Side-chain substitutions in a minibinder against a bacterial N-acetyltransferase

The target is the bacterial [ribosomal protein bS18]-alanine N-acetyltransferase.

Target sequence: MASDVQIRLMDIPDIDGVLDVEHDSFPTPWTREAFYNEITKNQYAYYLVAVDGEKVIGYCGLWVIVDSSHITNIAVHSSMRREGIGEALLHGSMEMARMLGAERISLEVRVSNEPAQAMYRKFGFENGGIRKQYYTDNQEDALVMWVKL

Starting binder sequence: MSEEEKKKIIEKVKKELEELKKNIPKSGKPGLYVIIVALILADEKGDDEQFDYFLQFYEEYKA

Structure prediction before any mutation:
Amino acid sequence: MASDVQIRLMDIPDIDGVLDVEHDSFPTPWTREAFYNEITKNQYAYYLVAVDGEKVIGYCGLWVIVDSSHITNIAVHSSMRREGIGEALLHGSMEMARMLGAERISLEVRVSNEPAQAMYRKFGFENGGIRKQYYTDNQEDALVMWVKL
Amino acid sequence: MSEEEKKKIIEKVKKELEELKKNIPKSGKPGLYVIIVALILADEKGDDEQFDYFLQFYEEYKA
Repeated sequence: MASDVQIRLMDIPDIDGVLDVEHDSFPTPWTREAFYNEITKNQYAYYLVAVDGEKVIGYCGLWVIVDSSHITNIAVHSSMRREGIGEALLHGSMEMARMLGAERISLEVRVSNEPAQAMYRKFGFENGGIRKQYYTDNQEDALVMWVKL
Repeated sequence: MSEEEKKKIIEKVKKELEELKKNIPKSGKPGLYVIIVALILADEKGDDEQFDYFLQFYEEYKA
């Protein structure tokens, strides 16, 4: 991980920085309102940010509901990739899920996103199935991946 | 939303949950599972705001 990067819970002031990462990373980005609602209305949401000083450079969205958890999204700004930040976000999210009592964690990832899939496999994630035409921009299938915690 | 409409939705998602339980995480639908559990919990607690919030994700999942 880059020398001064901190992983911490997302708060409302982080939304603008998270939006910058979102627009850098995804063709169909979430809106400001969507992130605001996750922070303020979703009692099961535990979003993490990766910050370098005051700058948000990555985030991970996590839902923990009873014994199950689900990563809603994970992204690192393109200027900071391959610095271990995605792995730090994933690790922090898995630790949060464990502390909250989840027995497993799951996610969806583009079938074409081999680098992300390789990272997930490094953390023990296994293939769990295919969600057909999950991504609306190009109708790409999602690979569902999961691991027991 | 009317109480009748809510009850119809809950009946539907409870049936879906039973099918999903057979193969979680192998079903390819773990995101749907957690959304359905959230809906059922919100209904049990009478938490209409949480129910409506997760209903939008359920509807997006089904689109």

All structures and binding outcomes described here are computed, and none has been measured.

The first trial makes the substitution Y53H in the binder's third helix. Y53 lies against target residues N37, E38, K41 and N42, and hydrogen bonds to both the side chain and backbone of E38. The variant ranks worse, and the starting design remains the parent sequence. Histidine cannot be placed with confidence, so its contacts are unknown, but it may be too short to reach the partners of tyrosine.

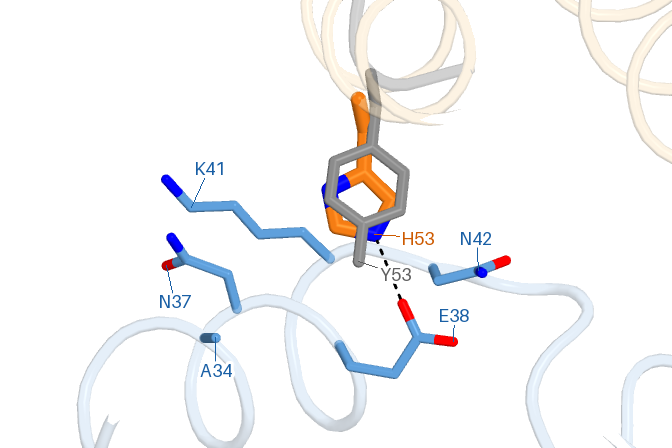
Y53H, with the old side chain in gray, the new one in orange, and target residues N37, E38, K41 and N42 in blue. Here and below, any dashes link polar atoms that lie close in one sampled model; the discussion ignores those that don't recur across predictions.

The second trial, P30F, replaces a proline in the second helix that touches S106 and V144 on the target's strands. The result is a large predicted gain, and P30F enters the parent sequence. Phenylalanine keeps those partners and also reaches target R104 and W146. A longer side chain may cover this surface better, although the removal of proline's backbone constraint could matter as much as the added contacts.

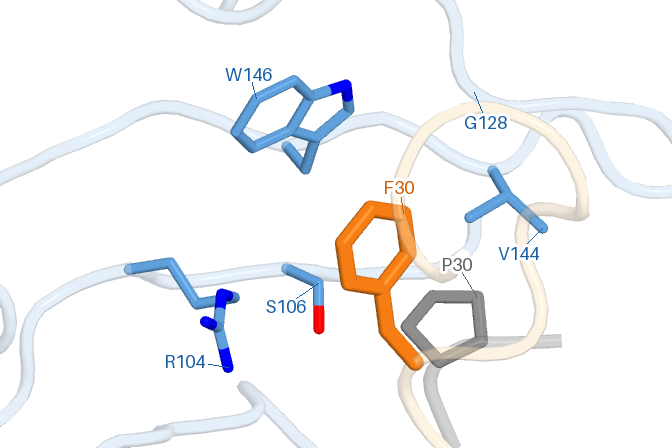
P30F beside target residues R104, S106, V144 and W146.

Further along that helix, Y33 rests against target S68 and hydrogen bonds to target D67. The substitution Y33V is predicted to impair binding severely and is discarded. Valine makes no consistent contact with the target, and binder Y53 loses its contact with target K41. A short side chain without a hydroxyl presumably cannot bridge the distance that tyrosine spans.

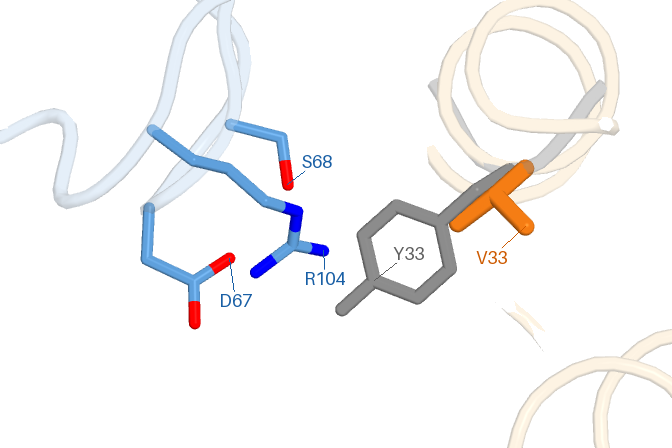
Y33V with target residues D67, S68 and R104.

The next trial tests F54M in the third helix, where phenylalanine sits among target N42, Y44, W63 and I65. The ranking is essentially unchanged, and F54 stays. Methionine retains only W63, while binder Q50 trades its hydrogen bond to the target K41 backbone for bonds to N42 and the Q43 backbone, and meets Y44. This rearrangement may offset the lost packing.

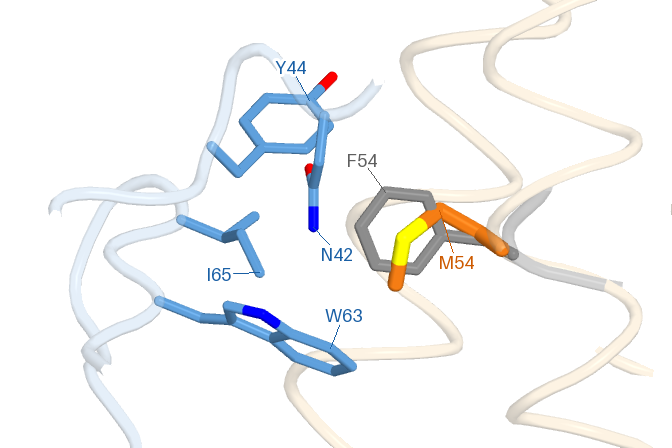
F54M among target residues N42, Y44, W63 and I65.

Q50S then shortens that glutamine, which in the parent sequence bonds to the backbone of target K41 and leans on target Q43. The change is predicted to be harmless, but brings no advantage and is not kept. Serine only grazes Q43, and binder F54 loses contact with target I65. The glutamine's hydrogen bond therefore seems to contribute little, perhaps because water can replace it.

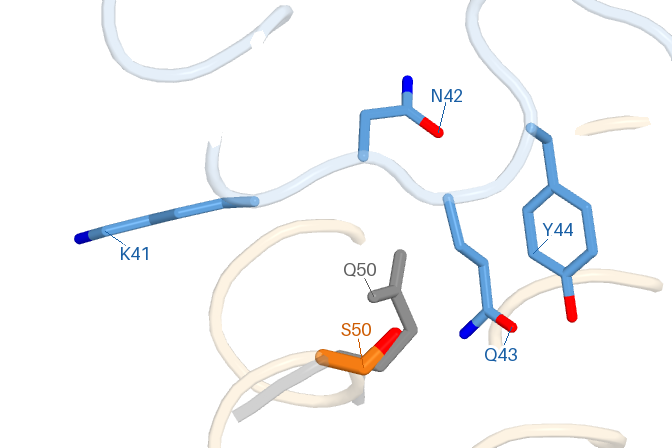
Q50S near target residues K41, N42, Q43 and Y44.

L41M and Y61I are tried together. Binder L41, in the second helix, is in marginal contact with target Y44, I65 and V66, while Y61, in the third, lies against target R131. The pair ranks far worse than the parent sequence and is dropped. M41 settles against Y44 and V66, I61 still touches R131, and binder V34 loses target W63. These contacts do not readily explain so large a loss. An aromatic ring may suit the flat end of the arginine better than isoleucine does, but neither substitution is tested alone.

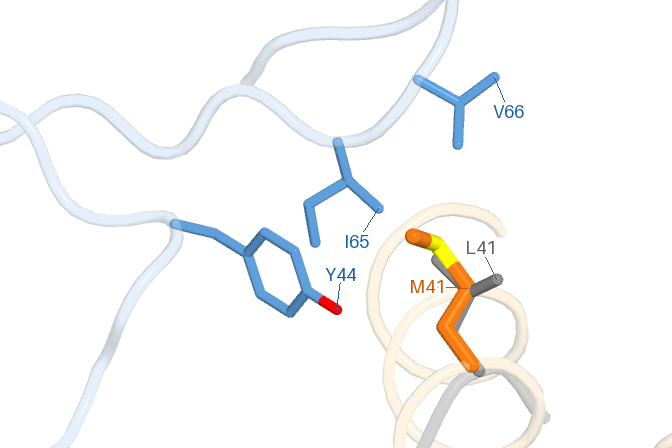
L41M with target residues Y44, I65 and V66.

In the loop before the second helix, P25D replaces a proline that touches target W146. This substitution is predicted to improve binding and is carried forward. Aspartate touches the same tryptophan, so the contacts leave the gain unexplained. The loop may benefit from greater freedom, or a negative charge may suit the neighborhood of target R104, although no salt bridge appears.

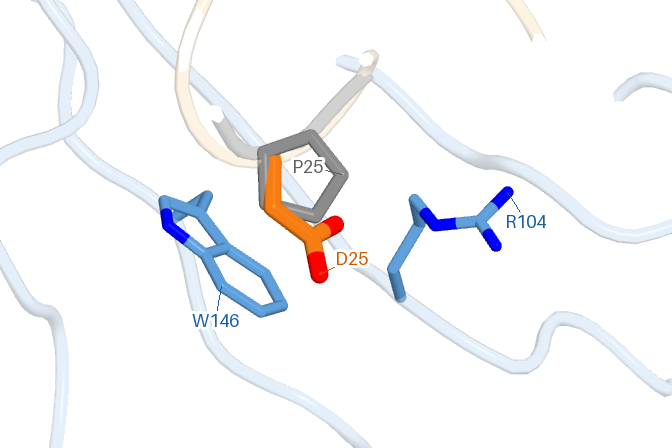
P25D beside target residues R104 and W146.

Another paired trial combines L41F with Y53Q. Binder L41 only skims target Y44, I65 and V66, whereas Y53 contacts target N37, K41 and N42 and hydrogen bonds to E38. A large predicted loss follows, and the parent sequence stands. Neither new residue has a reliably modelled position. The result agrees with Y53H in suggesting a need for tyrosine, but the bulkier residue at binder position 41 could also be responsible.

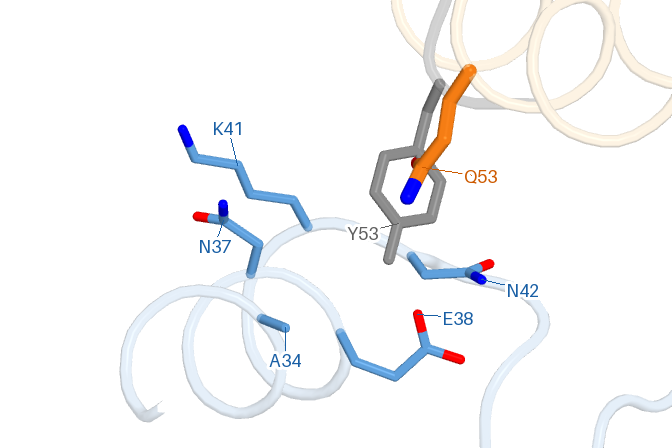
Y53Q with target residues N37, E38, K41 and N42.

F30Y and Y61R alter two aromatic residues at once. F30 covers target R104, S106, V144 and W146, and Y61 adjoins target R131. The combination is predicted to destabilize the complex and is rejected. Y30 keeps the partners of phenylalanine. R61 forms a salt bridge with target E108 and a hydrogen bond with target Y134, but brings its positive charge close to R131. Elsewhere, binder D47 gains a hydrogen bond to target Q43, while binder D25 and V34 lose target W146 and W63, respectively. Charge repulsion may outweigh the new polar bonds, though a cost from the added hydroxyl at position 30 cannot be excluded.

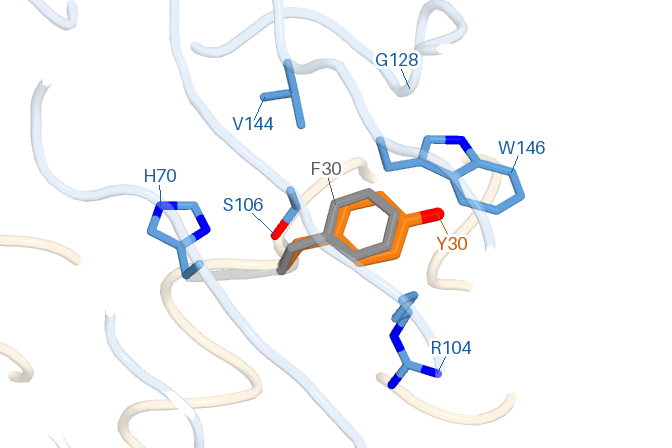
F30Y among target residues H70, R104, S106, V144 and W146.

F57K puts lysine in place of a third-helix phenylalanine that lies against target W63. It is predicted to be very harmful, so F57 is retained. Lysine still touches W63, but binder Y53 loses its hydrogen bond to the backbone of target E38. A flexible, charged chain is probably a poor replacement for a broad nonpolar ring next to tryptophan.

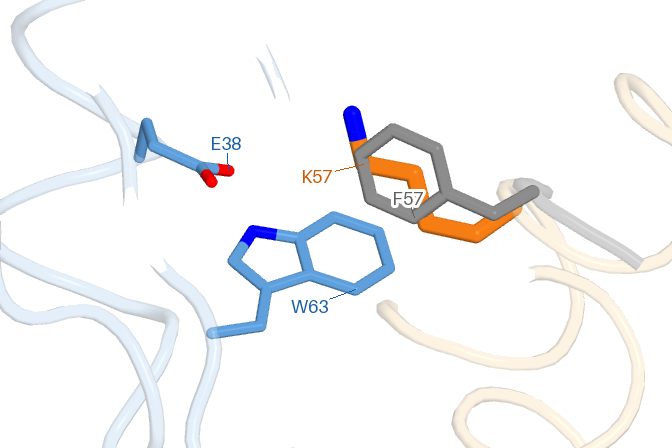
F57K beside target residues E38 and W63.

The following trial pairs V13L with G28E. V13, in the first helix, has no persistent contact with the target, while the loop residue G28 forms a backbone-to-backbone hydrogen bond with target G128. The variant ranks about level with the parent sequence, and neither substitution is adopted. L13 remains out of the interface, and E28 exchanges the G128 bond for packing along target G129, I130 and R131. New hydrogen bonds join the binder D25 backbone to target W146, the binder S27 backbone to that of target G129, and binder D47 to target Q43. The loop appears to find a different but comparable fit.

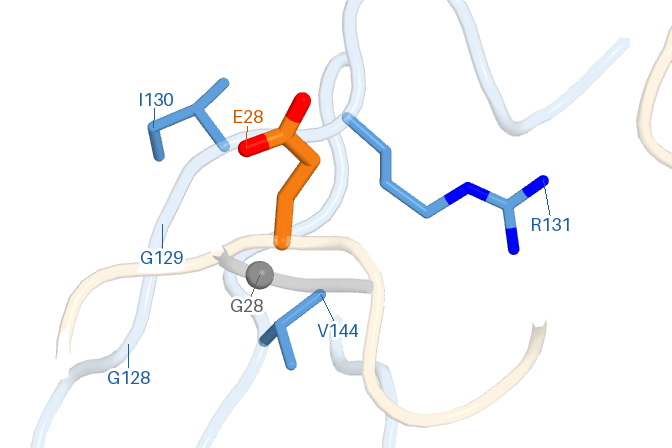
G28E along target residues G128, G129, I130 and R131.

A38V enlarges a second-helix alanine that faces target Y44 and I65. Predicted binding hardly changes, and alanine stays. Valine has the same partners, while binder D47 bonds to target Q43 and binder Q50 meets target Y44. Against this, binder V34, I35 and F54 lose target S68, W63 and I65, respectively. The extra bulk seems to redistribute the packing without improving it.

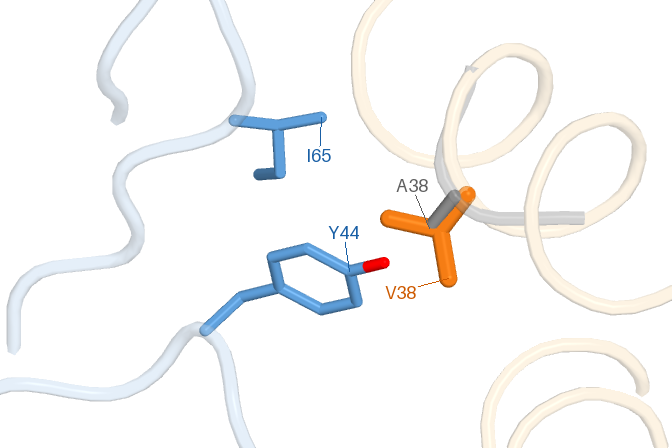
A38V with target residues Y44 and I65.

G31L and V37L are introduced together in the second helix, where G31 scarcely reaches target H70 and V37 contacts target I65. The pair is predicted to stabilize the complex, and both join the parent sequence. L31 lies against target W63 and H70, and L37 keeps I65. Binder L41 now engages target Y44 and binder D47 bonds to target Q43, although binder I35 loses W63. Filling the space left by glycine is a plausible explanation, as is leucine's greater preference for helices than either old residue, but the credit cannot be divided between the substitutions.

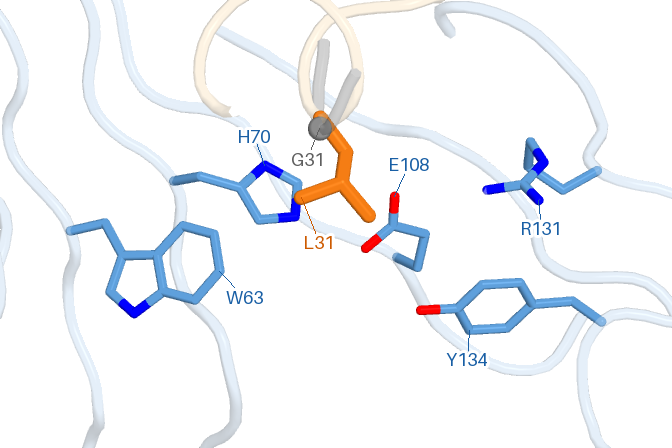
G31L near target residues W63, H70 and E108.

F30I returns to the phenylalanine that spans target R104, S106, V144 and W146. There is no clear predicted gain or loss, and the parent sequence is unchanged. Isoleucine gives up V144 but holds the others. Binder I24 and D25 gain contact with R104 and binder V34 with target I65, while the bond from binder D47 to target Q43 disappears. An aromatic ring is apparently unnecessary here, possibly because neighboring residues compensate.

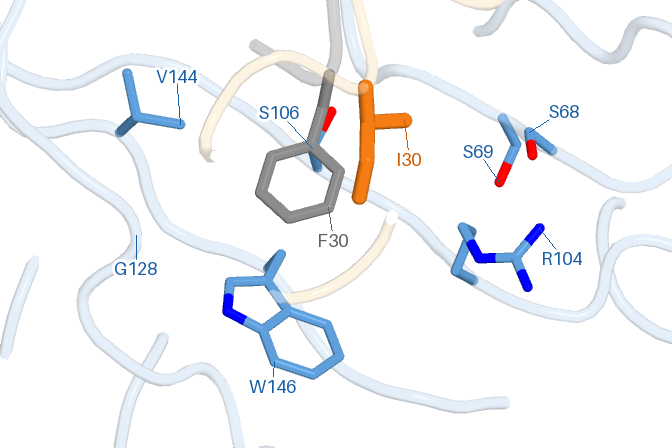
F30I among target residues R104, S106, V144 and W146.

D25E lengthens the acidic loop residue that touches target W146. The two versions rank about equally, and aspartate is kept. Glutamate preserves the W146 contact, while binder F54 loses target I65. This tolerance fits either earlier explanation for position 25, since both acids supply a negative charge and neither constrains the backbone as proline does.

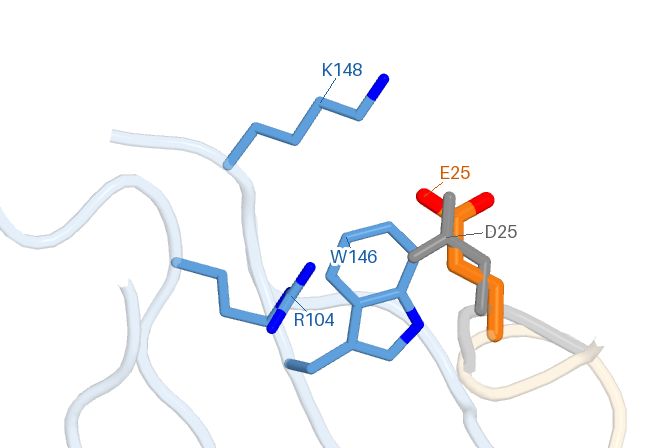
D25E with target residues R104, W146 and K148.

With V34S, a small polar residue replaces a second-helix valine that rests on target S68. The substitution is predicted to be harmless, though not helpful, and is left out. Serine hydrogen bonds to S68, and binder D47 loses its bond to target Q43. Beside a polar target residue, a hydrogen bond seems to be worth about as much as a small nonpolar contact.

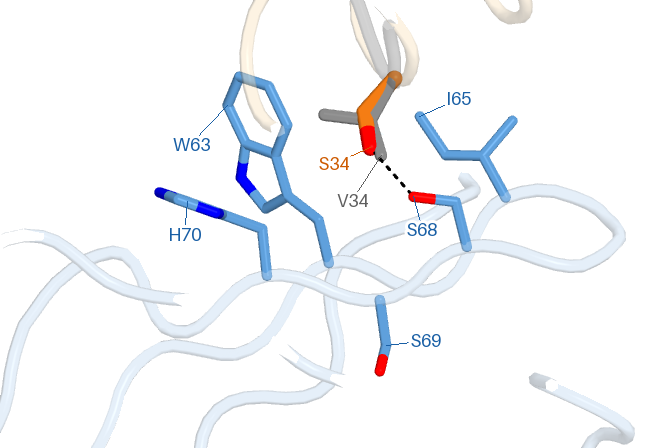
V34S near target residues I65, S68 and H70.

L37R introduces a charge where binder leucine meets target I65. The effect on predicted binding is negligible, and L37 remains. Arginine runs along target I65 and V66 and forms a salt bridge with target D67, while binder F54 loses I65. Its aliphatic stem probably stands in for leucine, and the salt bridge may do no more than repay the cost of partly removing water from the charges.

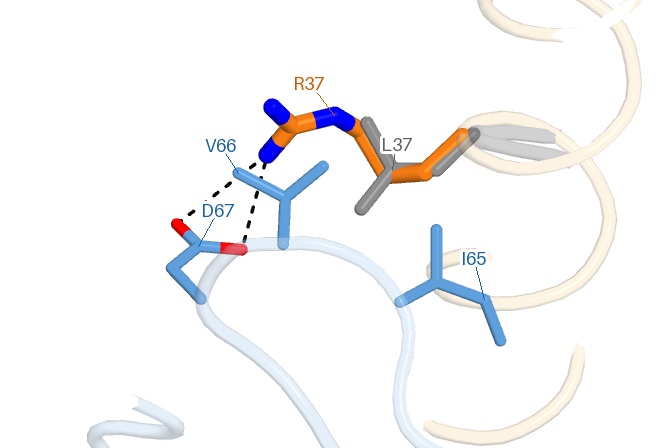
L37R beside target residues I65, V66 and D67.

F57V places a small nonpolar side chain where phenylalanine adjoins target W63. It is predicted to destabilize the complex greatly and is not carried forward. Valine still contacts W63, and target I65 gains binder V34 while losing binder F54. Taken with F57K, the result suggests that neither contact nor nonpolar character alone is sufficient, and that the size or flat face of the ring matters.

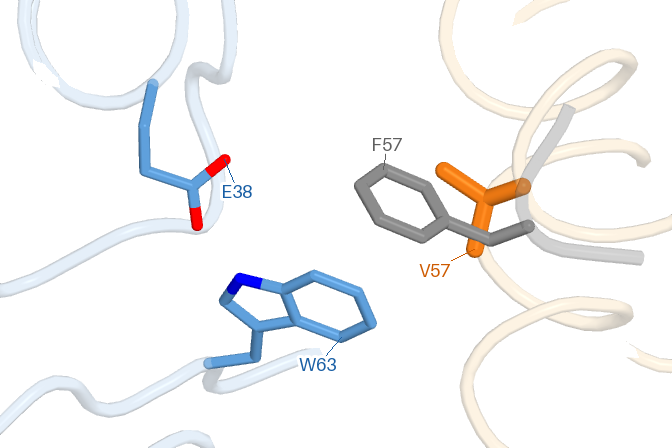
F57V with target residues E38 and W63.

F30Q exchanges the ring lying across target R104, S106, V144 and W146 for a polar amide. The variant ranks much like the parent sequence, which keeps F30. Glutamine touches S106 and V144 and hydrogen bonds to the backbone of target G128. The binder D25 backbone also bonds to W146, binder V34 gains target H70, and binder F54 loses target I65. Polar bonds may replace some of the ring's packing, and the earlier gain from P30F may owe much to the removal of proline.

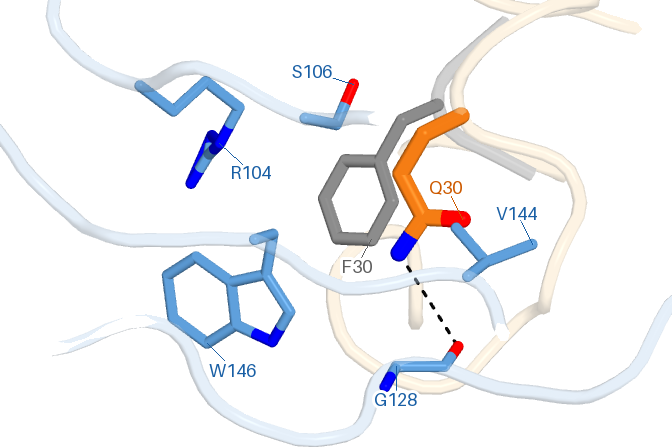
F30Q among target residues R104, S106, G128, V144 and W146.

The best design overall carries P25D, P30F, G31L and V37L. It ranks far better than the starting design, and its interface is predicted with confidence.

Final binder sequence: MSEEEKKKIIEKVKKELEELKKNIDKSGKFLLYVIILALILADEKGDDEQFDYFLQFYEEYKA

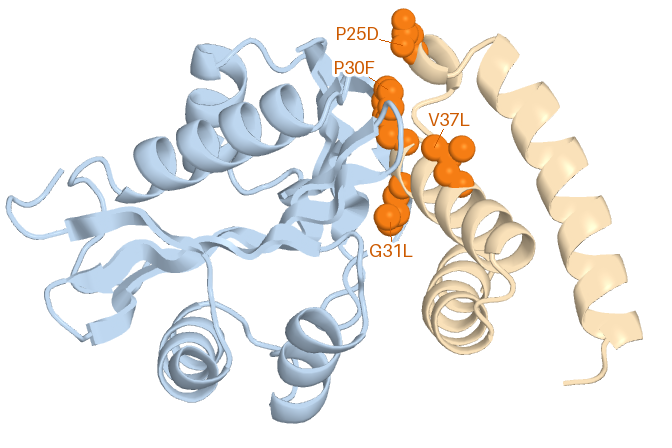
The whole final complex, with the target in pale blue, the binder in pale orange, and the side chains that differ from the start as orange spheres.

The predictions favor a binder anchored by aromatic residues on its second and third helices: Y33 beside target D67 and S68, Y53 against target N37 and N42 with a hydrogen bond to E38, and F57 against target W63. Every replacement tried at these positions is predicted to impair binding, even when, as at position 57, the contact survives. Binder Y61, next to target R131, is also best retained, although the evidence against isoleucine and arginine comes only from paired substitutions.

At binder position 30, facing target S106 and its neighbors, the predictions strongly favor phenylalanine over proline, with isoleucine and glutamine serving about as well as phenylalanine. They also favor an acidic residue over proline at position 25, near target W146, and leucines introduced together at positions 31 and 37, over target W63, H70 and I65. Binder positions 28, 34, 37, 38, 50 and 54 tolerate the alternatives tried, and added hydrogen bonds or a salt bridge there bring no clear predicted gain. The changes to avoid are those that trade the anchoring rings for smaller or charged side chains.